# A minibinder on the β-strands of a galectin

The target is a galectin from Diprotodontia, possibly a single domain of the protein: MAQPIAAYDMNLTQGAFIRIAGDILPDARHFSIDIGEDNSNFALHFNARFNYLGSHHVIICNTKRGDYFGRERKMKHFPFQRGARTEIFIAFDERFFVVKLHDGFVFSFLNRTDTERINYVGTHGDIAVRSLGFE

The starting design is a minibinder of 66 residues: MRLNFFEAAKEMAKKKGLEGKNPKSIEVNEEELIEIFEKADGKLSEKAKKVLLAGSSTFRVVLEED

The predicted pose of the binder on its target:
């Protein structure tokens, strides 16, 4: 596992963009990007699973409120490769998050919360983050 | 005033003549992707455009949630 990265007190509002660039570990099982109010409340939990929790080569997106995840959204498009560099671009459109993957795949995820701000961005698992950019 | 991302992407599908097939995704070029984002998020900075377009010249945009 790589060291987790976290940014707090970001105060990102509608129109903000987040860029995550990193190297996926050679033996990666999963990694996540978490975006929300704090490290316990994610408007977006983005989890790439190579082989993790019974899932294989899928992206799982969800919302977390305290200790509880909501309904999973599973995407079978999986452009990540163990040992490869990746880049993920996430735009906050208040009602949605818009995600662009390094291969040009673009999707959106409903903001299921009433949050109008992103105060926390964190990464976990098997990605060594090279840069975390905000605008 | 602003469209949500899905509405903007569906307008792009209509502009490209694809509406009749009710596609789940469309393929767009750099200029088309920027148009979708700007209809949804407003005018993008040059830095945001550079980040959005990095690594690809064609993009597959999903038209539906879930």
């Amino acid at each position: 596992m790589a060291q987790p990265i976290a940014a707090y007190d970001m105060n990102l509002t509608q129109g903000a963009f987040i860029r995550i660039a990193g190297d996926i570990l050679p033996d990666a099982r999963h990694f996540s990007i978490d975006i929300g109010e704090d490290n316990s409340n994610f408007a977006l939990h983005f989890n790439a699973r190579f082989n993790y929790l019974g899932s294989h080569h899928v992206i799982i997106c969800n919302t977390k409120r305290g200790d509880y995840f909501g309904r999973e959204r599973k995407m079978k498009h999986f452009p990540f490769q163990r040992g490869a560099r990746t880049e993920i671009f996430i735009a906050f459109d208040e009602r949605f998050f818009v995600v662009k993957l390094h291969d040009g795949f673009v999707f959106s995820f409903l903001n299921r919360t009433d949050t109008e701000r992103i105060n926390y961005v964190g990464t976990h698992g098997d990605i060594a983050v090279r840069s975390l950019g905000f605008e | 005033m602003r469209l949500n991302f899905f509405e903007a992407a569906k307008e792009m599908a209509k502009k490209k003549g694809l509406e009749g097939k009710n596609p789940k995704s469309i393929e767009v070029n750099e200029e088309e992707l920027i148009e979708i984002f700007e209809k949804a998020d407003g005018k993008l900075s040059e830095k945001a455009k550079k980040v959005l377009l990095a690594g690809s010249s064609t993009f597959r945009v999903v038209l539906e949630e879930d």

The site lies mostly on the target's β-strands, where nonpolar residues such as F17, F89, F96 and V98 mingle with charged ones such as K100 and E135. The binder meets them with three helices, several loops and its second strand, which pairs with the target backbone at G104 and V106.

All structures and binding effects described here are computed, not measured. Each trial mutates the running best, initially the starting design, and its mutations are carried forward only if the variant ranks higher.

## The helices and their flanking residues

Trial 1 is F37G+R60K. The binder's F37, in helix 2, rests against target V98, while R60, in strand 2, touches target F105 and forms backbone hydrogen bonds with G104 and V106. In a word, the prediction is worse. The variant cannot be placed reliably on the target. Glycine may leave a cavity and loosen the helix, but the effects of the two mutations cannot be separated.

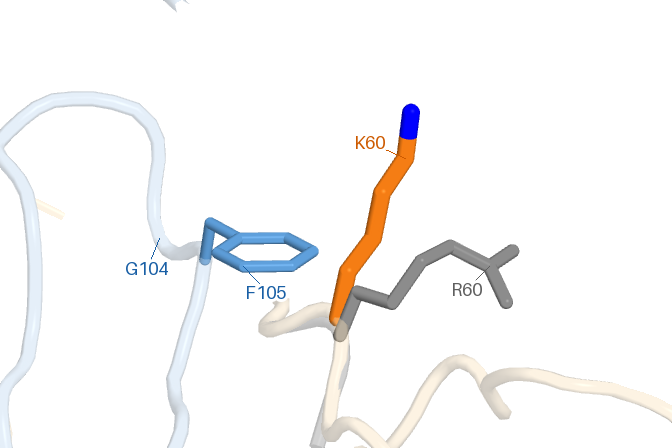
R60K beside target G104 and F105, with the old side chain in gray, the new one in orange and target residues in blue. Each close-up shows one of several predicted models, with close polar atoms joined by dashes; the text follows the consensus of the predictions, so the two can differ.

Trial 2, L52R, changes a helix 3 leucine that lies against target F89 and K100 and hydrogen-bonds to K100 through its backbone. For this binder, the mutation is predicted to hinder binding severely. No dependable binding geometry emerges. Arginine plausibly fails because it replaces a nonpolar contact with a positive charge right beside the target's lysine.

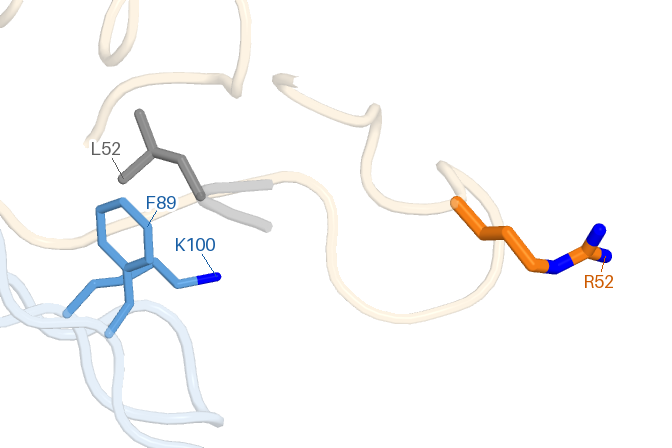
L52R, overlaid on the earlier design's pose, with target F89 and K100.

Trial 3, R2Y+A54E, alters two loop residues. R2 touches target Q14 and forms a salt bridge with D93, and the backbone of A54 hydrogen-bonds to target K100. Per the model, the pair probably leaves recognition intact, and it is not kept. Y2 finds no lasting partner, while E54 retains the backbone bond but sits near the like charge of target E87. Other contacts come and go, without clearly explaining why these apparent penalties cost so little.

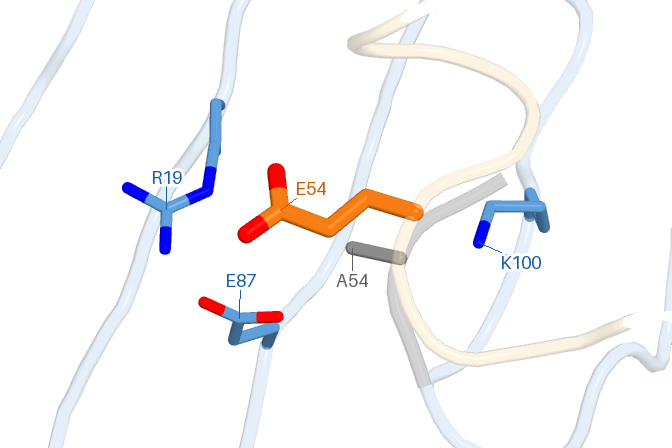
A54E with target R19, E87 and K100.

Trial 4 is D41F, in helix 2, where the aspartate presses against another acidic residue, target D93. The mutation probably improves binding greatly, according to the calculation, and the variant becomes the running best. F41 contacts target F17, A91, F92, D93 and V98. Elsewhere, binder F37 reaches target F89, and binder S56 bonds to the backbone of target D103. The likely benefit is twofold: a charge repulsion disappears, and an aromatic ring covers a largely nonpolar patch.

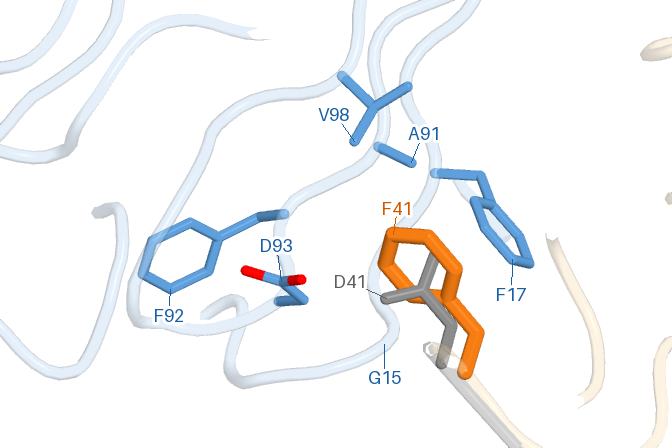
D41F among target G15, F17, A91, F92, D93 and V98.

## The paired strand and helix 3

Trial 5, V61L+V62A, falls in strand 2. V61 touches target V106, while V62 lies against target F105 and F107 and pairs with the backbone of V106. The predicted result is a setback. L61 still touches V106, and A62 keeps the backbone bond and the F107 contact but loses F105. Reduced cover of that ring may be responsible, although the leucine could also contribute.

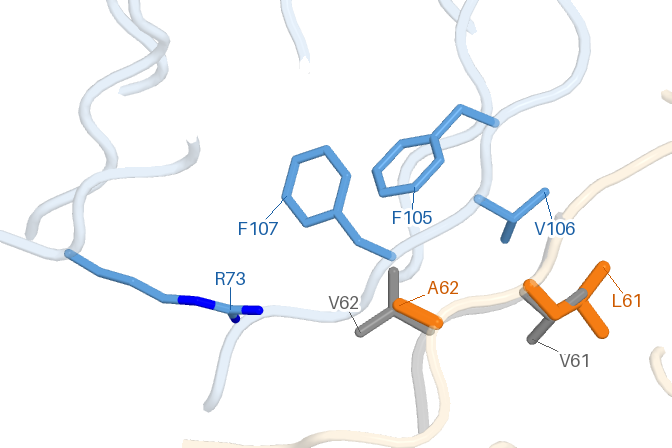
V61L+V62A with target R73, F105, V106 and F107.

Trial 6, K47R, replaces a helix 3 lysine that leans on target E135. As a result, predicted affinity holds, and the running best is unchanged. R47 keeps the contact and adds a salt bridge to E135. Such a pair may earn little because both charges give up favorable interactions with water to form it.

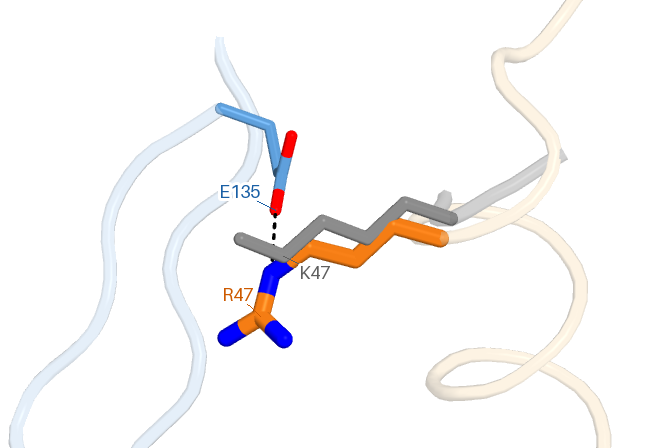
K47R beside target E135.

Trial 7 is K47R+R60E. K47 touches target E135, and in the running best R60 makes only its backbone bonds to target G104 and V106. The modelled effect, in a word, is neutral, so neither mutation is retained. R47 again forms the salt bridge, while E60 preserves the backbone bonds and touches target F105. Tolerance of a charge reversal suggests that position 60 works mainly through its main chain.

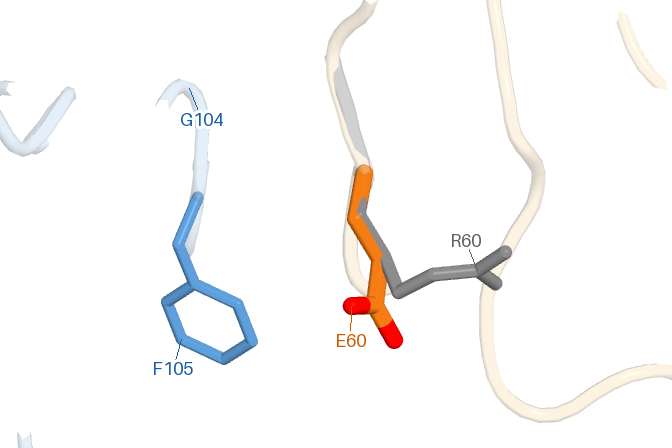
R60E with target G104 and F105.

Trial 8, V51W, changes a helix 3 valine in contact with target R19 and F89. For this binder, tryptophan is predicted to help binding, and it joins F41 in the running best. W51 keeps both partners and extends to target G133, F134 and E135. The broad indole presumably buries enough additional surface to outweigh the loss of hydrogen bonds from binder S56 to the target backbone at H102, D103 and G104.

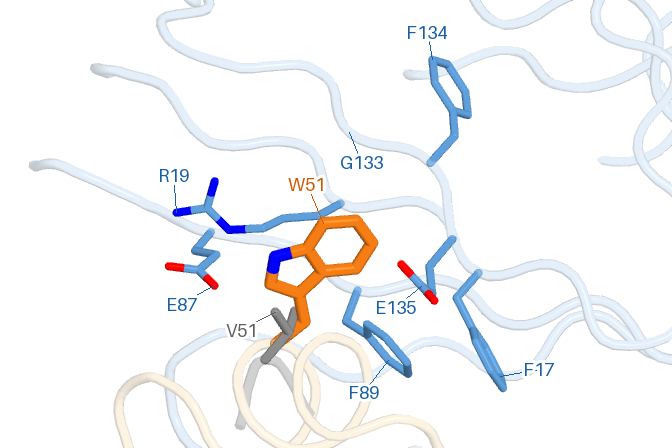
V51W among target F17, R19, E87, F89, G133, F134 and E135.

## Strand 2 and the loops

Trial 9 is N4T+V61I. N4, in the binder's opening loop, touches target F96, and V61 touches target V106. Per the model, recognition is probably unaffected, and the running best stands. I61 maintains its contact, T4 has no steady one, and binder D66 loses a salt bridge to target R71. Neither lost interaction seems to bear much load.

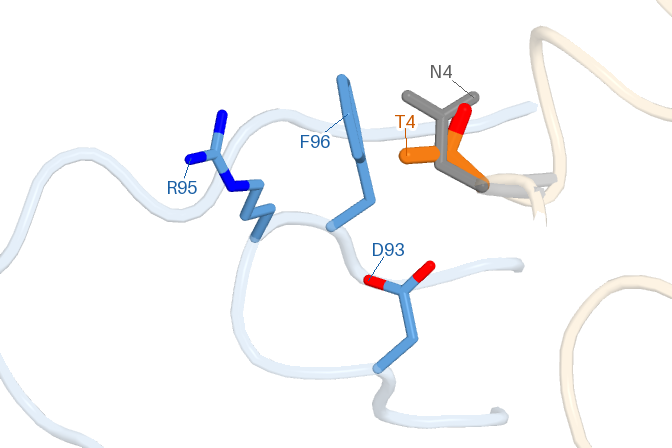
N4T near target D93, R95 and F96.

Trial 10, F59E, replaces a strand 2 ring that lies against target K100 and G104. The calculation indicates that it probably impairs binding. E59 keeps the G104 contact but loses K100, despite their opposite charges. A lysine offers a hydrocarbon stem as well as a charged tip, and phenylalanine probably suits that stem better than a carboxylate does.

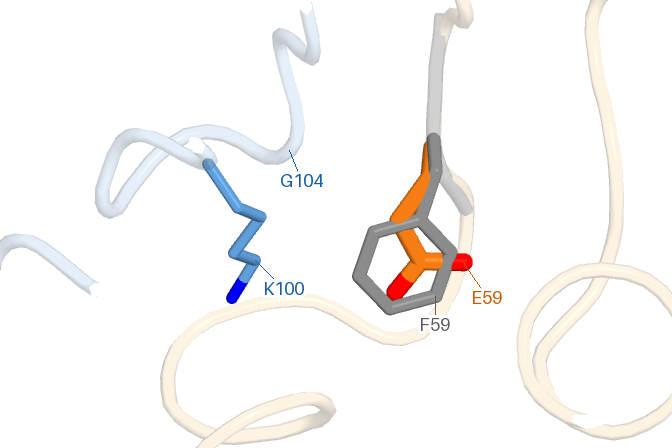
F59E beside target K100 and G104.

Trial 11 makes V61I alone, at the strand 2 contact with target V106. In summary, the computed change is neutral, and valine stays. I61 touches the same residue and gains no other. Both side chains are β-branched and well suited to a strand, so the extra carbon apparently has little to add.

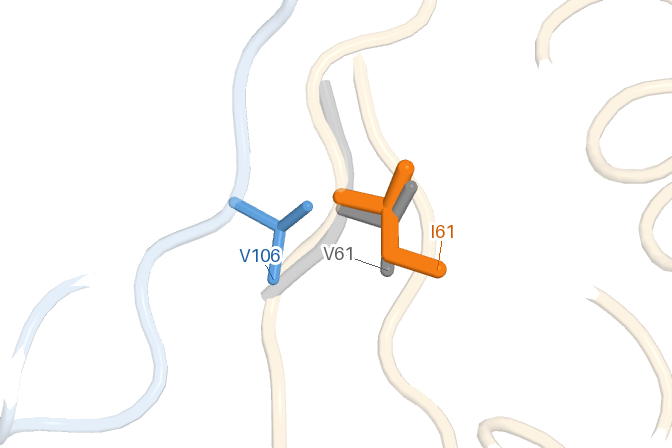
V61I beside target V106.

Trial 12 is R60H+E65V. R60 supplies backbone bonds to target G104 and V106, while E65, in the binder's tail, touches target F96. With these mutations, expected affinity holds, and neither is carried forward. H60 retains the bonds and touches target F105, and V65 adds target L110. Binder F5 gains a backbone bond to target D93, and binder F41 exchanges target V98 for G15. The added contacts bring no evident net benefit.

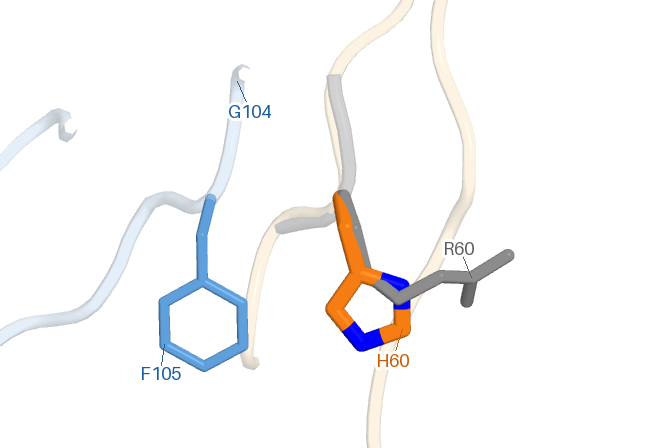
R60H with target G104 and F105.

Trial 13, L44I, lies in the loop between helices 2 and 3, where leucine meets target F17. Neutral is the word for this prediction, and leucine remains. I44 still meets F17, while binder F5 gains the backbone bond to target D93 and binder F41 reaches target G15. The two isomers probably offer F17 much the same nonpolar surface.

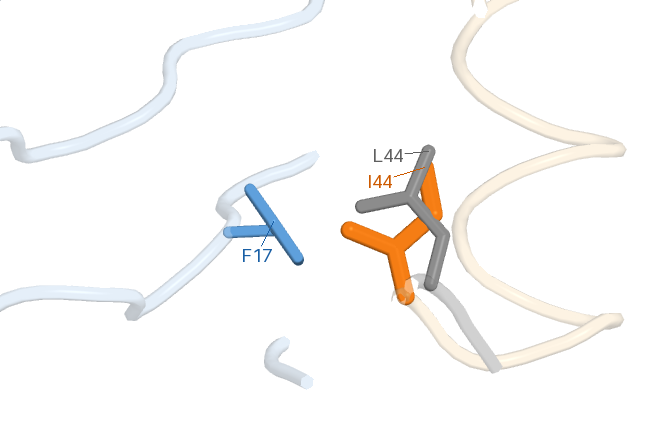
L44I beside target F17.

Trial 14, R60Q, returns to the residue whose backbone pairs with target G104 and V106. For this binder, the mutation is modelled as binding-neutral and is not adopted. Q60 preserves the pairing and touches target F105, as glutamate and histidine do. Made alone, it strengthens the inference that the arginine's charge is dispensable.

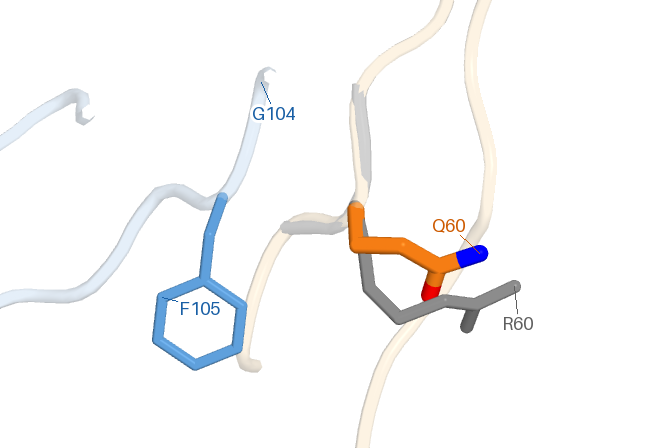
R60Q with target G104 and F105.

## The chain ends, the strand and the helical face

Trial 15 is F6L+D66I. In the running best, F6 of helix 1 has no persistent target contact, while the terminal D66 touches target R73 and forms salt bridges with R71 and R112. Per the model, the pair probably enhances recognition, and both mutations enter the running best.

L6 contacts target F96 and S108. I66 gives up the salt bridges, settles against target C61, R73, M75, F107 and F109, and forms backbone bonds with S108 and L110. Smaller contact shifts occur at binder F5, F41 and R60. Burial of the isoleucine may anchor the tail and extend the strand pairing, but neither mutation is tested alone, so the gain belongs to the pair.

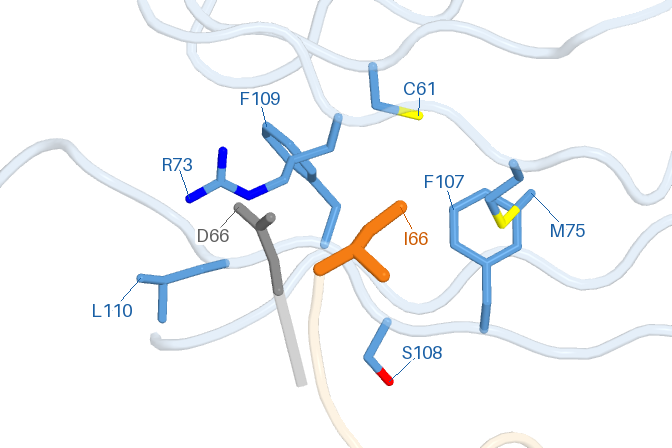
D66I among target C61, R73, M75, F107, S108, F109 and L110.

Trial 16, F59Y, adds a hydroxyl to the strand 2 ring lying against target K100 and G104. It probably makes no difference to computed binding, and phenylalanine stays. Y59 keeps both contacts. Set beside F59E, this suggests that the ring's packing is what matters and that a polar tip is tolerated.

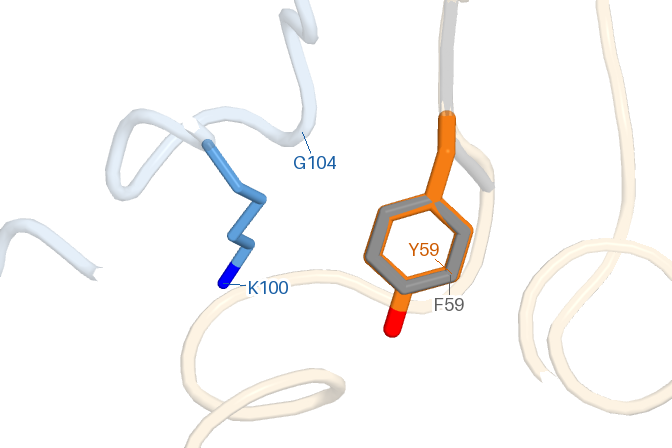
F59Y beside target K100 and G104.

Trial 17 applies R60Q to the current running best, in which R60 touches target F105 as well as bonding to G104 and V106. The prediction amounts to another neutral change, leaving arginine in place. Q60 reproduces all these interactions, again consistent with a role played chiefly by the backbone.

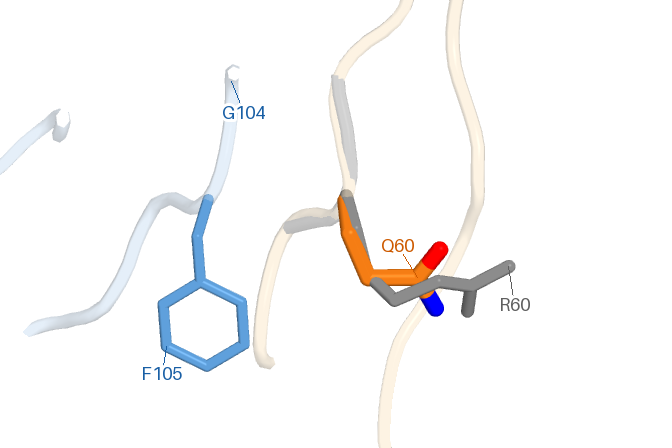
R60Q next to target G104 and F105.

Trial 18 is F37L+W51V. F37, in helix 2, touches target F89 and V98, and W51, in helix 3, spans target R19, F89 and G133 through E135. As a result of these mutations, predicted affinity decreases sharply, and the running best stands.

L37 makes no stable contact, and V51 reaches only target F89. The binder's F41 also loses target F17, and its S45 and A54 lose their hydrogen bonds to target E135 and K100, respectively. Undoing V51W probably explains some of the decline, while the share of F37L is not isolated. The wider losses suggest that the two rings help to seat the whole helical face.

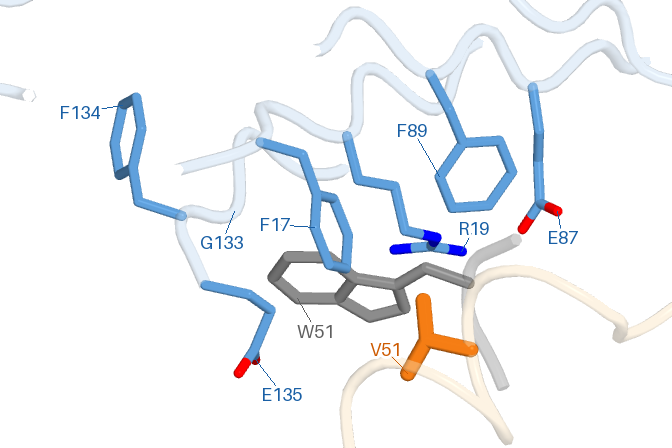
W51V among target F17, R19, E87, F89, G133, F134 and E135.

## The interface as a whole

The best design overall carries F6L+D41F+V51W+D66I. It ranks far above the start, and its interface is predicted with confidence.

Its sequence is: MRLNFLEAAKEMAKKKGLEGKNPKSIEVNEEELIEIFEKAFGKLSEKAKKWLLAGSSTFRVVLEEI

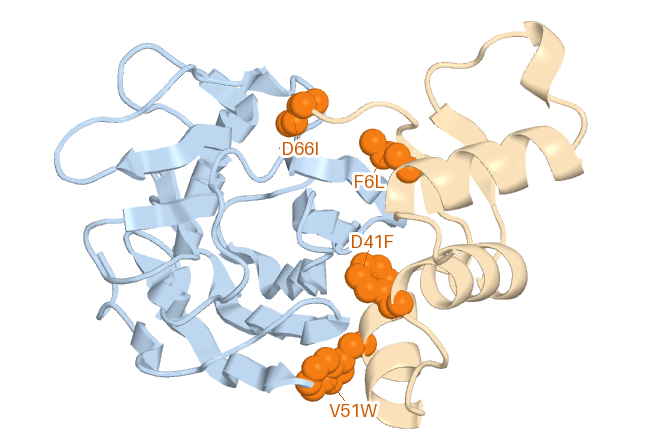
The final complex, with the target in pale blue, the binder in pale orange and the side chains that differ from the start as orange spheres.

Against this target, the predictions favor large nonpolar side chains on the binder's helices. The clearest cases are phenylalanine at 41, over the target patch around F17 and A91, and tryptophan at 51, reaching from target F89 toward F134. Leucine at 52 and an aromatic ring at 59 suit the surface around target K100. Paired mutations give less direct support to phenylalanine at 37, valine at 62, and leucine at 6 together with isoleucine at 66.

The favored designs also keep strand 2 paired with the target backbone at G104 and V106. Within that strand, position 60 accepts varied polar side chains and 61 takes valine or isoleucine. An added salt bridge from binder position 47 brings no predicted advantage.

The predictions argue against shrinking the main nonpolar contacts and against placing charge among them, as with aspartate at 41, arginine at 52 or glutamate at 59. Even beside the target's charged D93 and K100, they favor a well-fitted hydrophobic side chain.